The starting design is a 125-residue nanobody modeled against a DUF1801 domain-containing protein from a Euryarchaeota archaeon. Structures and outcomes alike are computed, so every effect on binding is a prediction rather than a measurement.

Target sequence: MKNDKFVFLWSQIVELVKLECEGLNIIREQPGDLRIETLEGRPFVTIRIQRRHVGVYLLPLYYHQHLITKYIDELRKGKTTLYFTQNTNVDEVEIRNLIQNCRTMIGRY

Starting nanobody: DVQLVESGGGLVNPGGSLRLSCAASGRTFSIYTMGWFRQAPGKEREFVVAINWVGDTKDAVSLEGRFTISRDNAKNTVYLQINSLRPEDTAVYYCASSEIPGDVEHFEDDIVDYWGQGTLVTVSS

Predicted starting complex, target first:
Amino acid sequence: MKNDKFVFLWSQIVELVKLECEGLNIIREQPGDLRIETLEGRPFVTIRIQRRHVGVYLLPLYYHQHLITKYIDELRKGKTTLYFTQNTNVDEVEIRNLIQNCRTMIGRY
Amino acid sequence: DVQLVESGGGLVNPGGSLRLSCAASGRTFSIYTMGWFRQAPGKEREFVVAINWVGDTKDAVSLEGRFTISRDNAKNTVYLQINSLRPEDTAVYYCASSEIPGDVEHFEDDIVDYWGQGTLVTVSS
Repeated sequence: MKNDKFVFLWSQIVELVKLECEGLNIIREQPGDLRIETLEGRPFVTIRIQRRHVGVYLLPLYYHQHLITKYIDELRKGKTTLYFTQNTNVDEVEIRNLIQNCRTMIGRY
Repeated sequence: DVQLVESGGGLVNPGGSLRLSCAASGRTFSIYTMGWFRQAPGKEREFVVAINWVGDTKDAVSLEGRFTISRDNAKNTVYLQINSLRPEDTAVYYCASSEIPGDVEHFEDDIVDYWGQGTLVTVSS
């Protein structure tokens, strides 16, 4: 784990994301590193502790940028990458809705 | 388990060109982001260029477009074409890959999962 000061933030985000991932395949889950795939084996979401942030990486967003709200866009550092830091306001509703909406894109990315 | 093996380094004259290769083996090549970094003597390793599985690329702006990445999926190989070589391009060049798919814009040292051993490029002065 690259920076253990992010363990609480990482755990908070993981809990929100996992609520919306029932029935998907968790292929890696360890402190600071969660990876979930579709049943067909395609990447869906990865949540990692990095040196200076917690990264949330959503492959569906590469193809479906229309899912991005203003709140999410402020966290984005690319098409699929969201940066969370200790100063980030973690909006539970926004995060859960994003994951739900990405889930509706399974089979379309 | 992914292994990356670079080749093609050597001594070149200023203004010349060189093509580096990175053969990937092991797990999946098809959805990983691949790229090149370099480390000059006494400097930190720096990003050069990246390519994702659909062919989107990003290069370091400071390199002025002299570095081009391409990939051959049939051979599980990425290439770095270096043109208009300068003495300051002298460095060890590293192939890199990440299991995190998609974003060439943020292909940085922090997200790299696999590194090659490096190949030396020397540009005579």

Numbering is sequential along each chain, not by an antibody scheme. Target residues are identified as such; all others belong to the binder.

CDR3 supplies most of the interface. Glu99 forms salt bridges with target Arg28 and Arg35, Asp110 with target Lys2 and Arg51, and Asp113 with target Arg48. Ile100 lies against target Arg48 and Tyr57, and Pro101 against target Leu59, while Asp103 and His106 hydrogen-bond to the target's Lys77–Thr81 segment. In CDR2, Trp53 covers the target's helical residues Leu59, Tyr62 and Tyr63, and Asp56 pairs with target Lys79. CDR1 rests on target Pro43 through Ile31.

Each step alters the baseline, the best design so far.

## Step 1: Serine at 113

Asp113→Ser, in CDR3, is predicted to impair binding. The salt bridge with target Arg48 disappears, and the short, neutral serine finds no lasting partner, suggesting that the charge pair matters. The starting design remains the baseline.

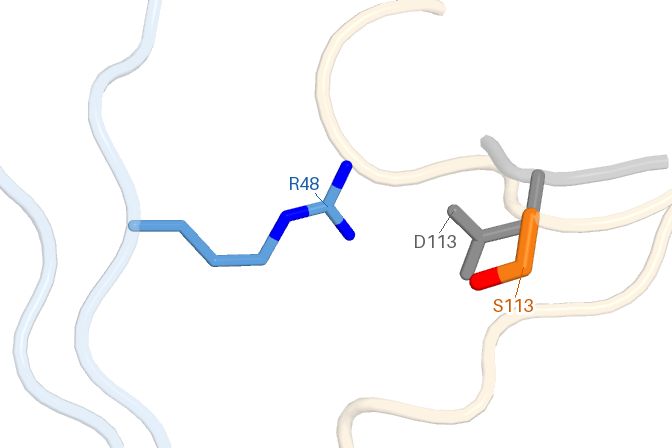
Asp113→Ser beside target Arg48, with the old side chain in gray, the new one in orange and the target in blue. Each close-up shows one of several predicted models, with close polar atoms joined by dashes; some don't hold up in repeat predictions, and the text doesn't count them.

## Step 2: Histidine at 110

Asp110→His, also in CDR3, is predicted to be neutral and is not kept. Histidine gives up the salt bridges with target Lys2 and Arg51 but hydrogen-bonds to target Tyr57. New hydrogen bonds from Asp109 to target Tyr83, and from the Ile111 backbone to target Arg48 and Gln50, may compensate.

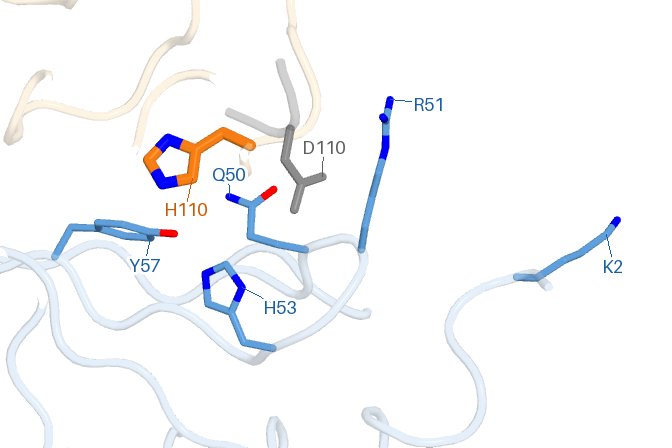
Asp110→His with target Lys2, Gln50, Arg51 and Tyr57.

## Step 3: Aspartate at 99

With Glu99→Asp, the design ranks about level with the baseline. The shorter acid still pairs with target Arg35 but no longer with target Arg28, so that second bridge appears dispensable here. Glu99 stays.

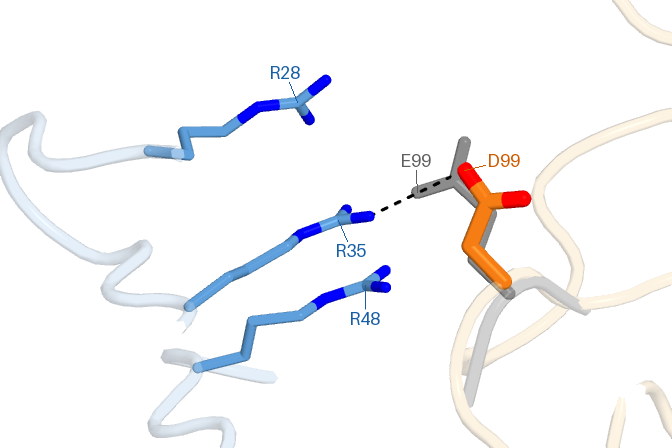
Glu99→Asp among target Arg28, Arg35 and Arg48.

## Step 4: Glutamine at 110

Asp110→Gln leaves predicted binding essentially unchanged. The neutral amide retains only the contact with target Gln50. Asp109 and Ile111 gain the same hydrogen bonds as in step 2, again perhaps offsetting the lost charge pairs. The baseline keeps aspartate.

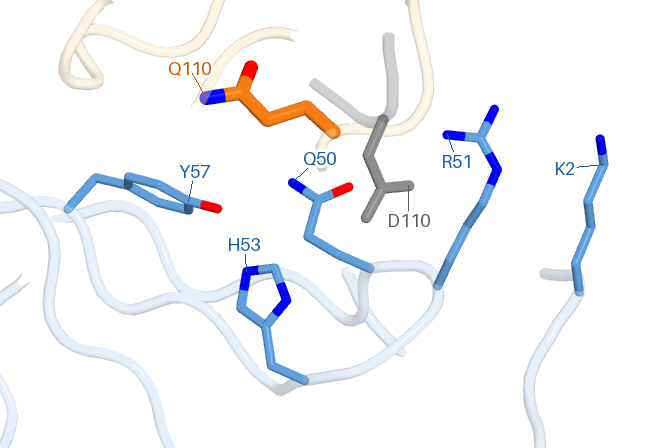
Asp110→Gln with target Lys2, Gln50 and Arg51.

## Step 5: Tryptophan at 106

His106→Trp is predicted to be neutral, and histidine is retained. Both rings lie against target Lys77, and both residues hydrogen-bond to its backbone. The larger indole finds no additional partner on this loop.

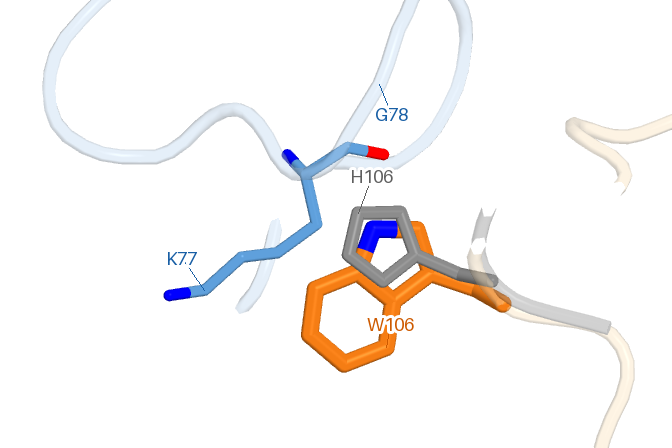
His106→Trp beside target Lys77 and Gly78.

## Step 6: Phenylalanine at 113

The Asp113→Phe variant is expected to be a weaker binder and is set aside. The ring touches target Arg48 but cannot form a salt bridge, and Asp110 also loses its bridge to target Arg51. Nonpolar contact seems a poor substitute for charge here.

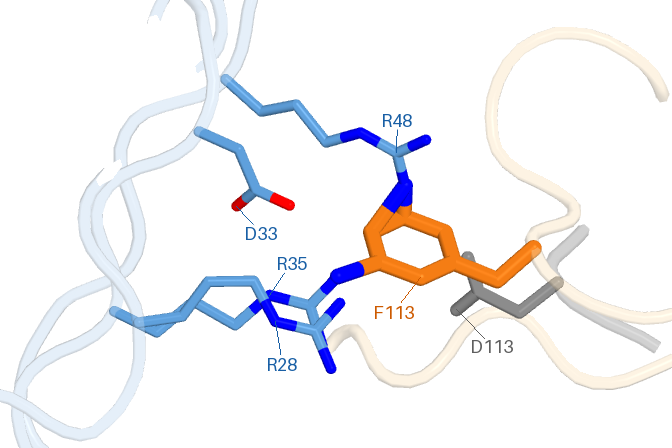
Asp113→Phe with target Arg28, Asp33, Arg35 and Arg48.

## Step 7: Valine at 100, tyrosine at 102

Together, Ile100→Val and Gly102→Tyr are predicted to improve binding. Valine preserves the contacts with target Arg48 and Tyr57 and adds target Thr46. Where glycine only grazed target Tyr62, tyrosine nestles against target Tyr57, Leu58, Leu59 and Thr80.

Pro101 shifts from target Leu59 to target Tyr57, while Asp56 loses its salt bridge and Asp103 its bond to the backbone of target Thr81. The newly covered surface plausibly outweighs these losses, although this step cannot divide the credit between the changes. Both enter the baseline.

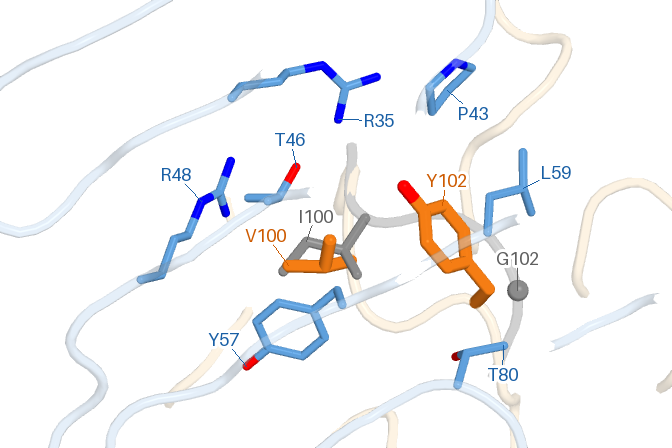
Ile100→Val and Gly102→Tyr with target Thr46, Arg48, Tyr57, Leu59 and Thr80.

## Step 8: Serine at 103

Asp103→Ser ranks alongside the new baseline and is not adopted. Serine holds on to target Lys79, including its backbone, but releases target Gly78 and Thr80. The salt bridge between Asp56 and target Lys79 returns, which may balance the loss.

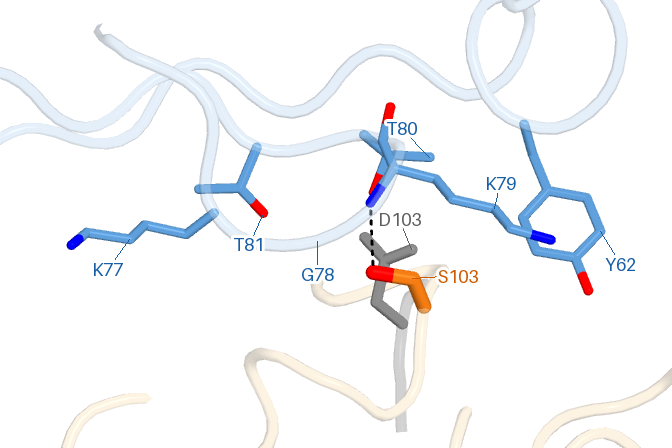
Asp103→Ser along the target's Lys77–Thr81 segment.

## Step 9: Serine at 113 revisited

On this baseline, Asp113→Ser again ranks lower. Serine merely brushes target Arg48, and Val100 also loses contact with that arginine. The same result in two backgrounds strengthens the case for the salt bridge, and Asp113 stays.

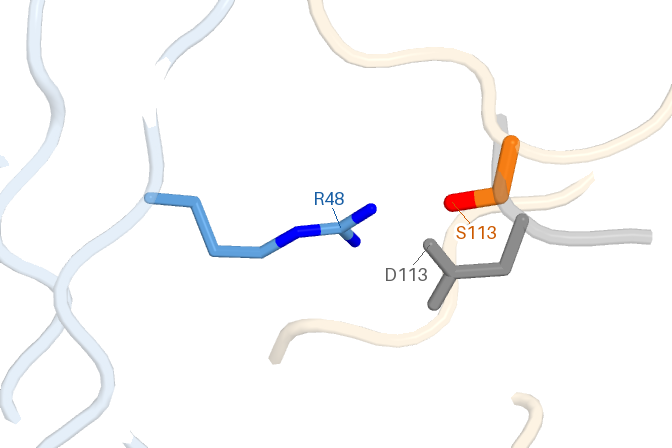
Asp113→Ser next to target Arg48.

## Step 10: Tyrosine at 103, serine at 113

Combining Asp103→Tyr with Asp113→Ser is predicted to be strongly deleterious. The binder cannot be placed reliably on the target, so contacts offer no explanation. Because Ser113 alone costs less, the bulky tyrosine probably adds to the penalty. Neither change is kept.

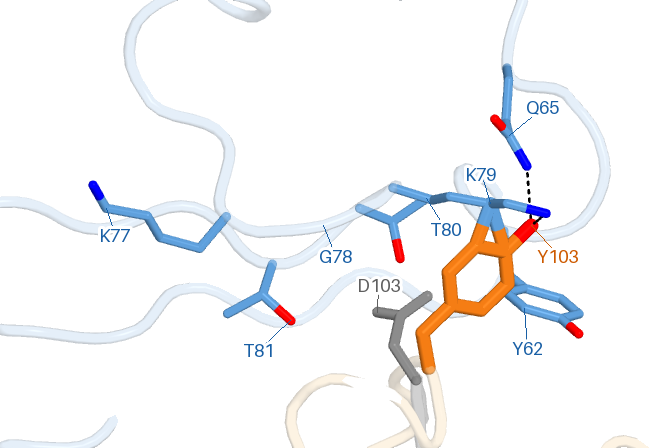
Asp103→Tyr with target Tyr62 and the target's Lys77–Thr81 segment.

## Step 11: Glutamate at 110

Asp110→Glu is predicted to be beneficial and joins the baseline. By this stage, aspartate touches target Arg51 and bonds through its backbone to target Lys2, but lacks its original salt bridges. Glutamate keeps those contacts and restores the bridge to target Arg51, presumably because its extra methylene extends the acid's reach.

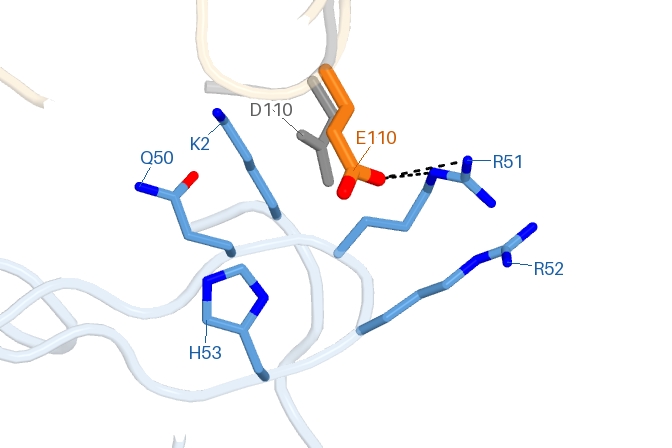
Asp110→Glu with target Lys2, Gln50 and Arg51.

## Step 12: Tyrosine at 53, asparagine at 110

The design carrying Trp53→Tyr and Glu110→Asn ranks far lower. In CDR2, the smaller ring still meets target Leu59 and Tyr63 but loses target Tyr62. In CDR3, asparagine abandons target Arg51, leaving only the backbone bond to target Lys2. Either loss, or both, could be responsible, and the baseline stands.

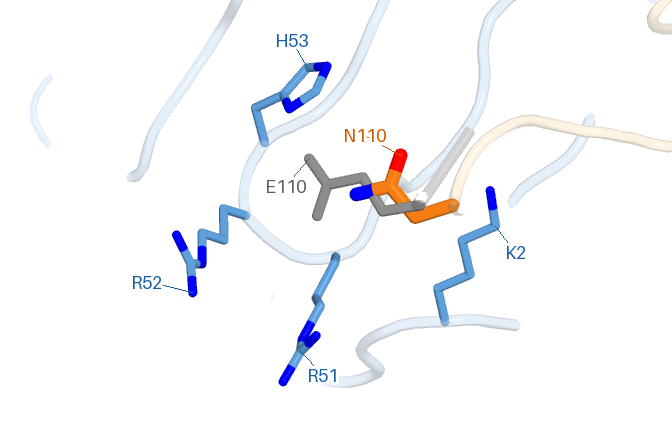
Glu110→Asn near target Lys2 and Arg51.

## Step 13: Histidine at 111

Ile111→His, in CDR3, is expected to give a stronger binder and is carried forward. Isoleucine rests against target Gln50, whereas histidine only skims target Arg48, Gln50 and Tyr57, so its own contacts do not explain the gain. The effect may be indirect, since neighboring Glu110 now settles against target Lys2 and Gln50.

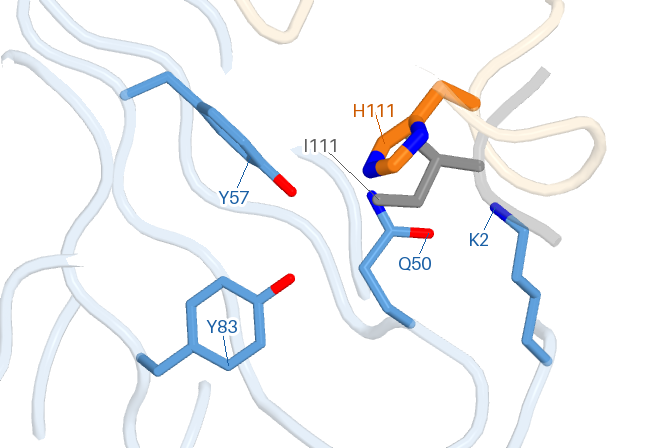
Ile111→His with target Lys2, Gln50, Tyr57 and Tyr83.

## Step 14: Leucine at 102

Tyr102→Leu is predicted to impair binding severely. Leucine reaches target Tyr57 but not target Leu58, Leu59 or Thr80, and Asp103 loses a hydrogen bond to target Thr81. A branched aliphatic chain apparently cannot span the surface covered by the ring, and tyrosine is retained.

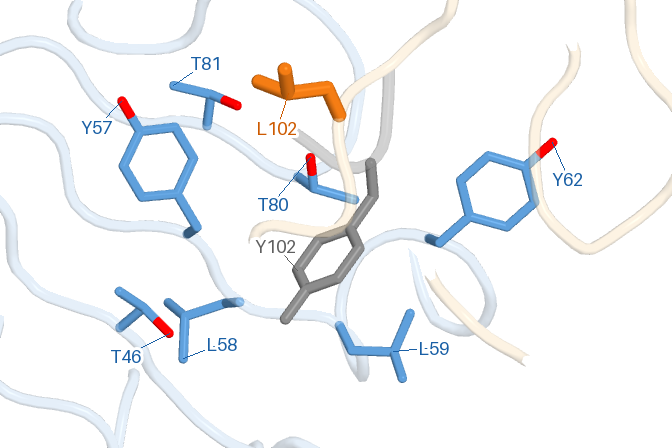
Tyr102→Leu with target Tyr57, Leu58, Leu59 and Thr80.

## Step 15: Methionine at 102

Tyr102→Met ranks lower, though less drastically than leucine, and is also discarded. It too touches only target Tyr57 and costs Asp103 its bond to target Thr81. Hydrophobicity alone therefore seems insufficient. The contacts do not show why methionine is better tolerated.

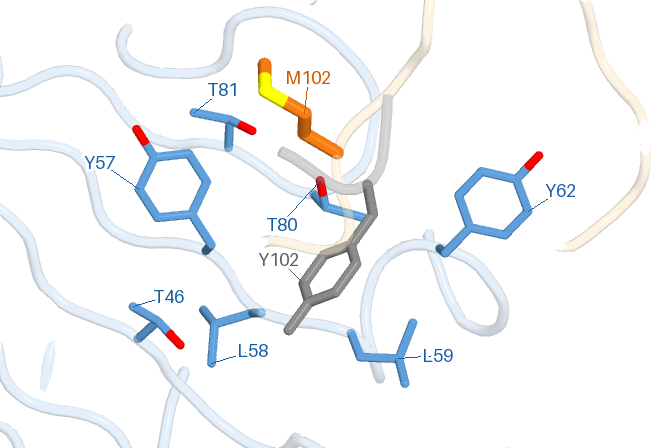
Tyr102→Met with target Tyr57, Leu59, Thr80 and Thr81.

## Step 16: Proline at 100

Val100→Pro is expected to yield a much weaker binder, so valine stays. Proline meets the same target residues, Thr46, Arg48 and Tyr57, yet Asp103 loses its bond to target Thr81 and Glu110 its close fit against target Lys2 and Gln50. Proline's constrained backbone and missing amide hydrogen may disturb the shape of CDR3.

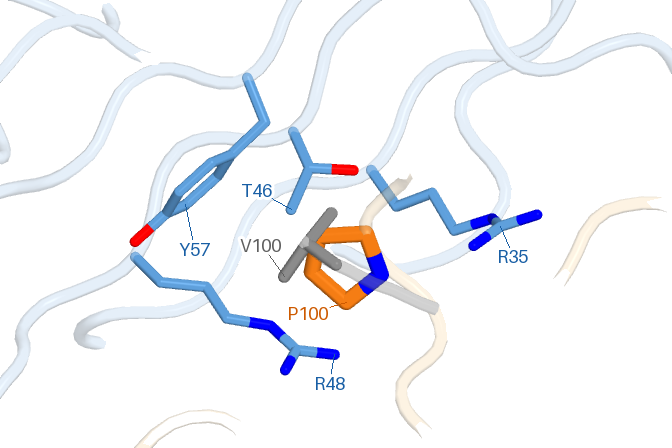
Val100→Pro with target Thr46, Arg48 and Tyr57.

## Step 17: Serine at 53, leucine at 100

Trp53→Ser paired with Val100→Leu is predicted to be highly deleterious, and neither is adopted. Serine leaves target Leu59 and Tyr62 and scarcely reaches target Tyr63, while leucine retains all of valine's partners. Loss of the indole is the likelier cause, but neither change is tested alone.

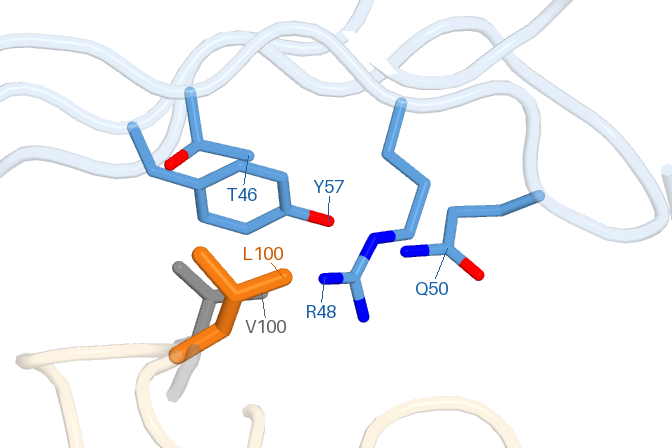
Val100→Leu with target Thr46, Arg48, Gln50 and Tyr57.

## Step 18: Tyrosine at 100

Val100→Tyr ranks lower and is not kept. Tyrosine gains hydrogen bonds to target Arg48 and Gln50 but loses contact with target Thr46, and a baseline salt bridge between Glu99 and target Arg48 breaks. The new bonds apparently do not repay the disturbance from a larger side chain.

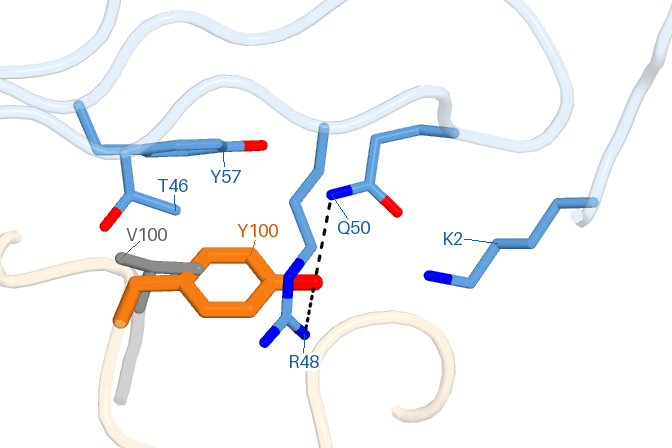
Val100→Tyr with target Thr46, Arg48, Gln50 and Tyr57.

## The resulting design

The best design is the baseline from step 13, carrying Ile100→Val, Gly102→Tyr, Asp110→Glu and Ile111→His. It ranks far higher than the start, and its interface is modeled with confidence.

Final nanobody: DVQLVESGGGLVNPGGSLRLSCAASGRTFSIYTMGWFRQAPGKEREFVVAINWVGDTKDAVSLEGRFTISRDNAKNTVYLQINSLRPEDTAVYYCASSEVPYDVEHFEDEHVDYWGQGTLVTVSS

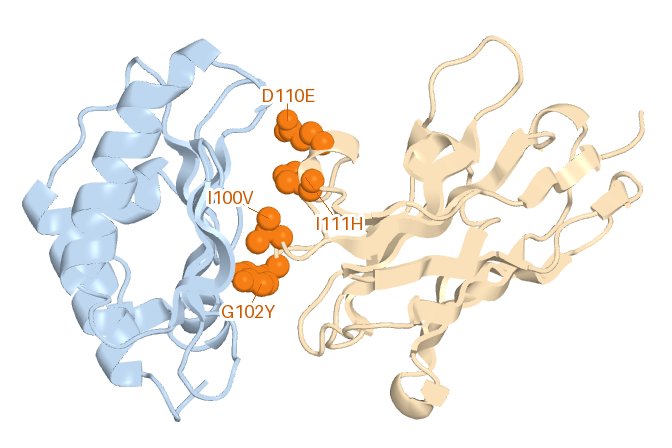
The whole final complex, with the target in pale blue, the binder in pale orange and side chains that differ from the start as orange spheres.

Against this target, the predictions favor aromatic coverage of the surface from target Tyr57 to Tyr63, flanked by acids facing its basic residues. Position 102 does best with tyrosine, and position 100 with compact valine against the target's strands. Tryptophan appears preferable at 53, although that evidence comes only from paired changes.

Among the acids, aspartate at 113, opposite target Arg48, has the clearest support. Glutamate is favored at 110, but its salt bridge to target Arg51 is absent from the final model, so reach and fit may matter as well as charge. Histidine is favored at 111, perhaps through its effect on that neighbor. Positions 99, 103 and 106 also contact the target but tolerate aspartate, serine and tryptophan, respectively.

The predictions disfavor removing the charge at 113, leucine or methionine at 102, proline or tyrosine at 100 and, less certainly, a smaller residue at 53 or a bulky one at 103.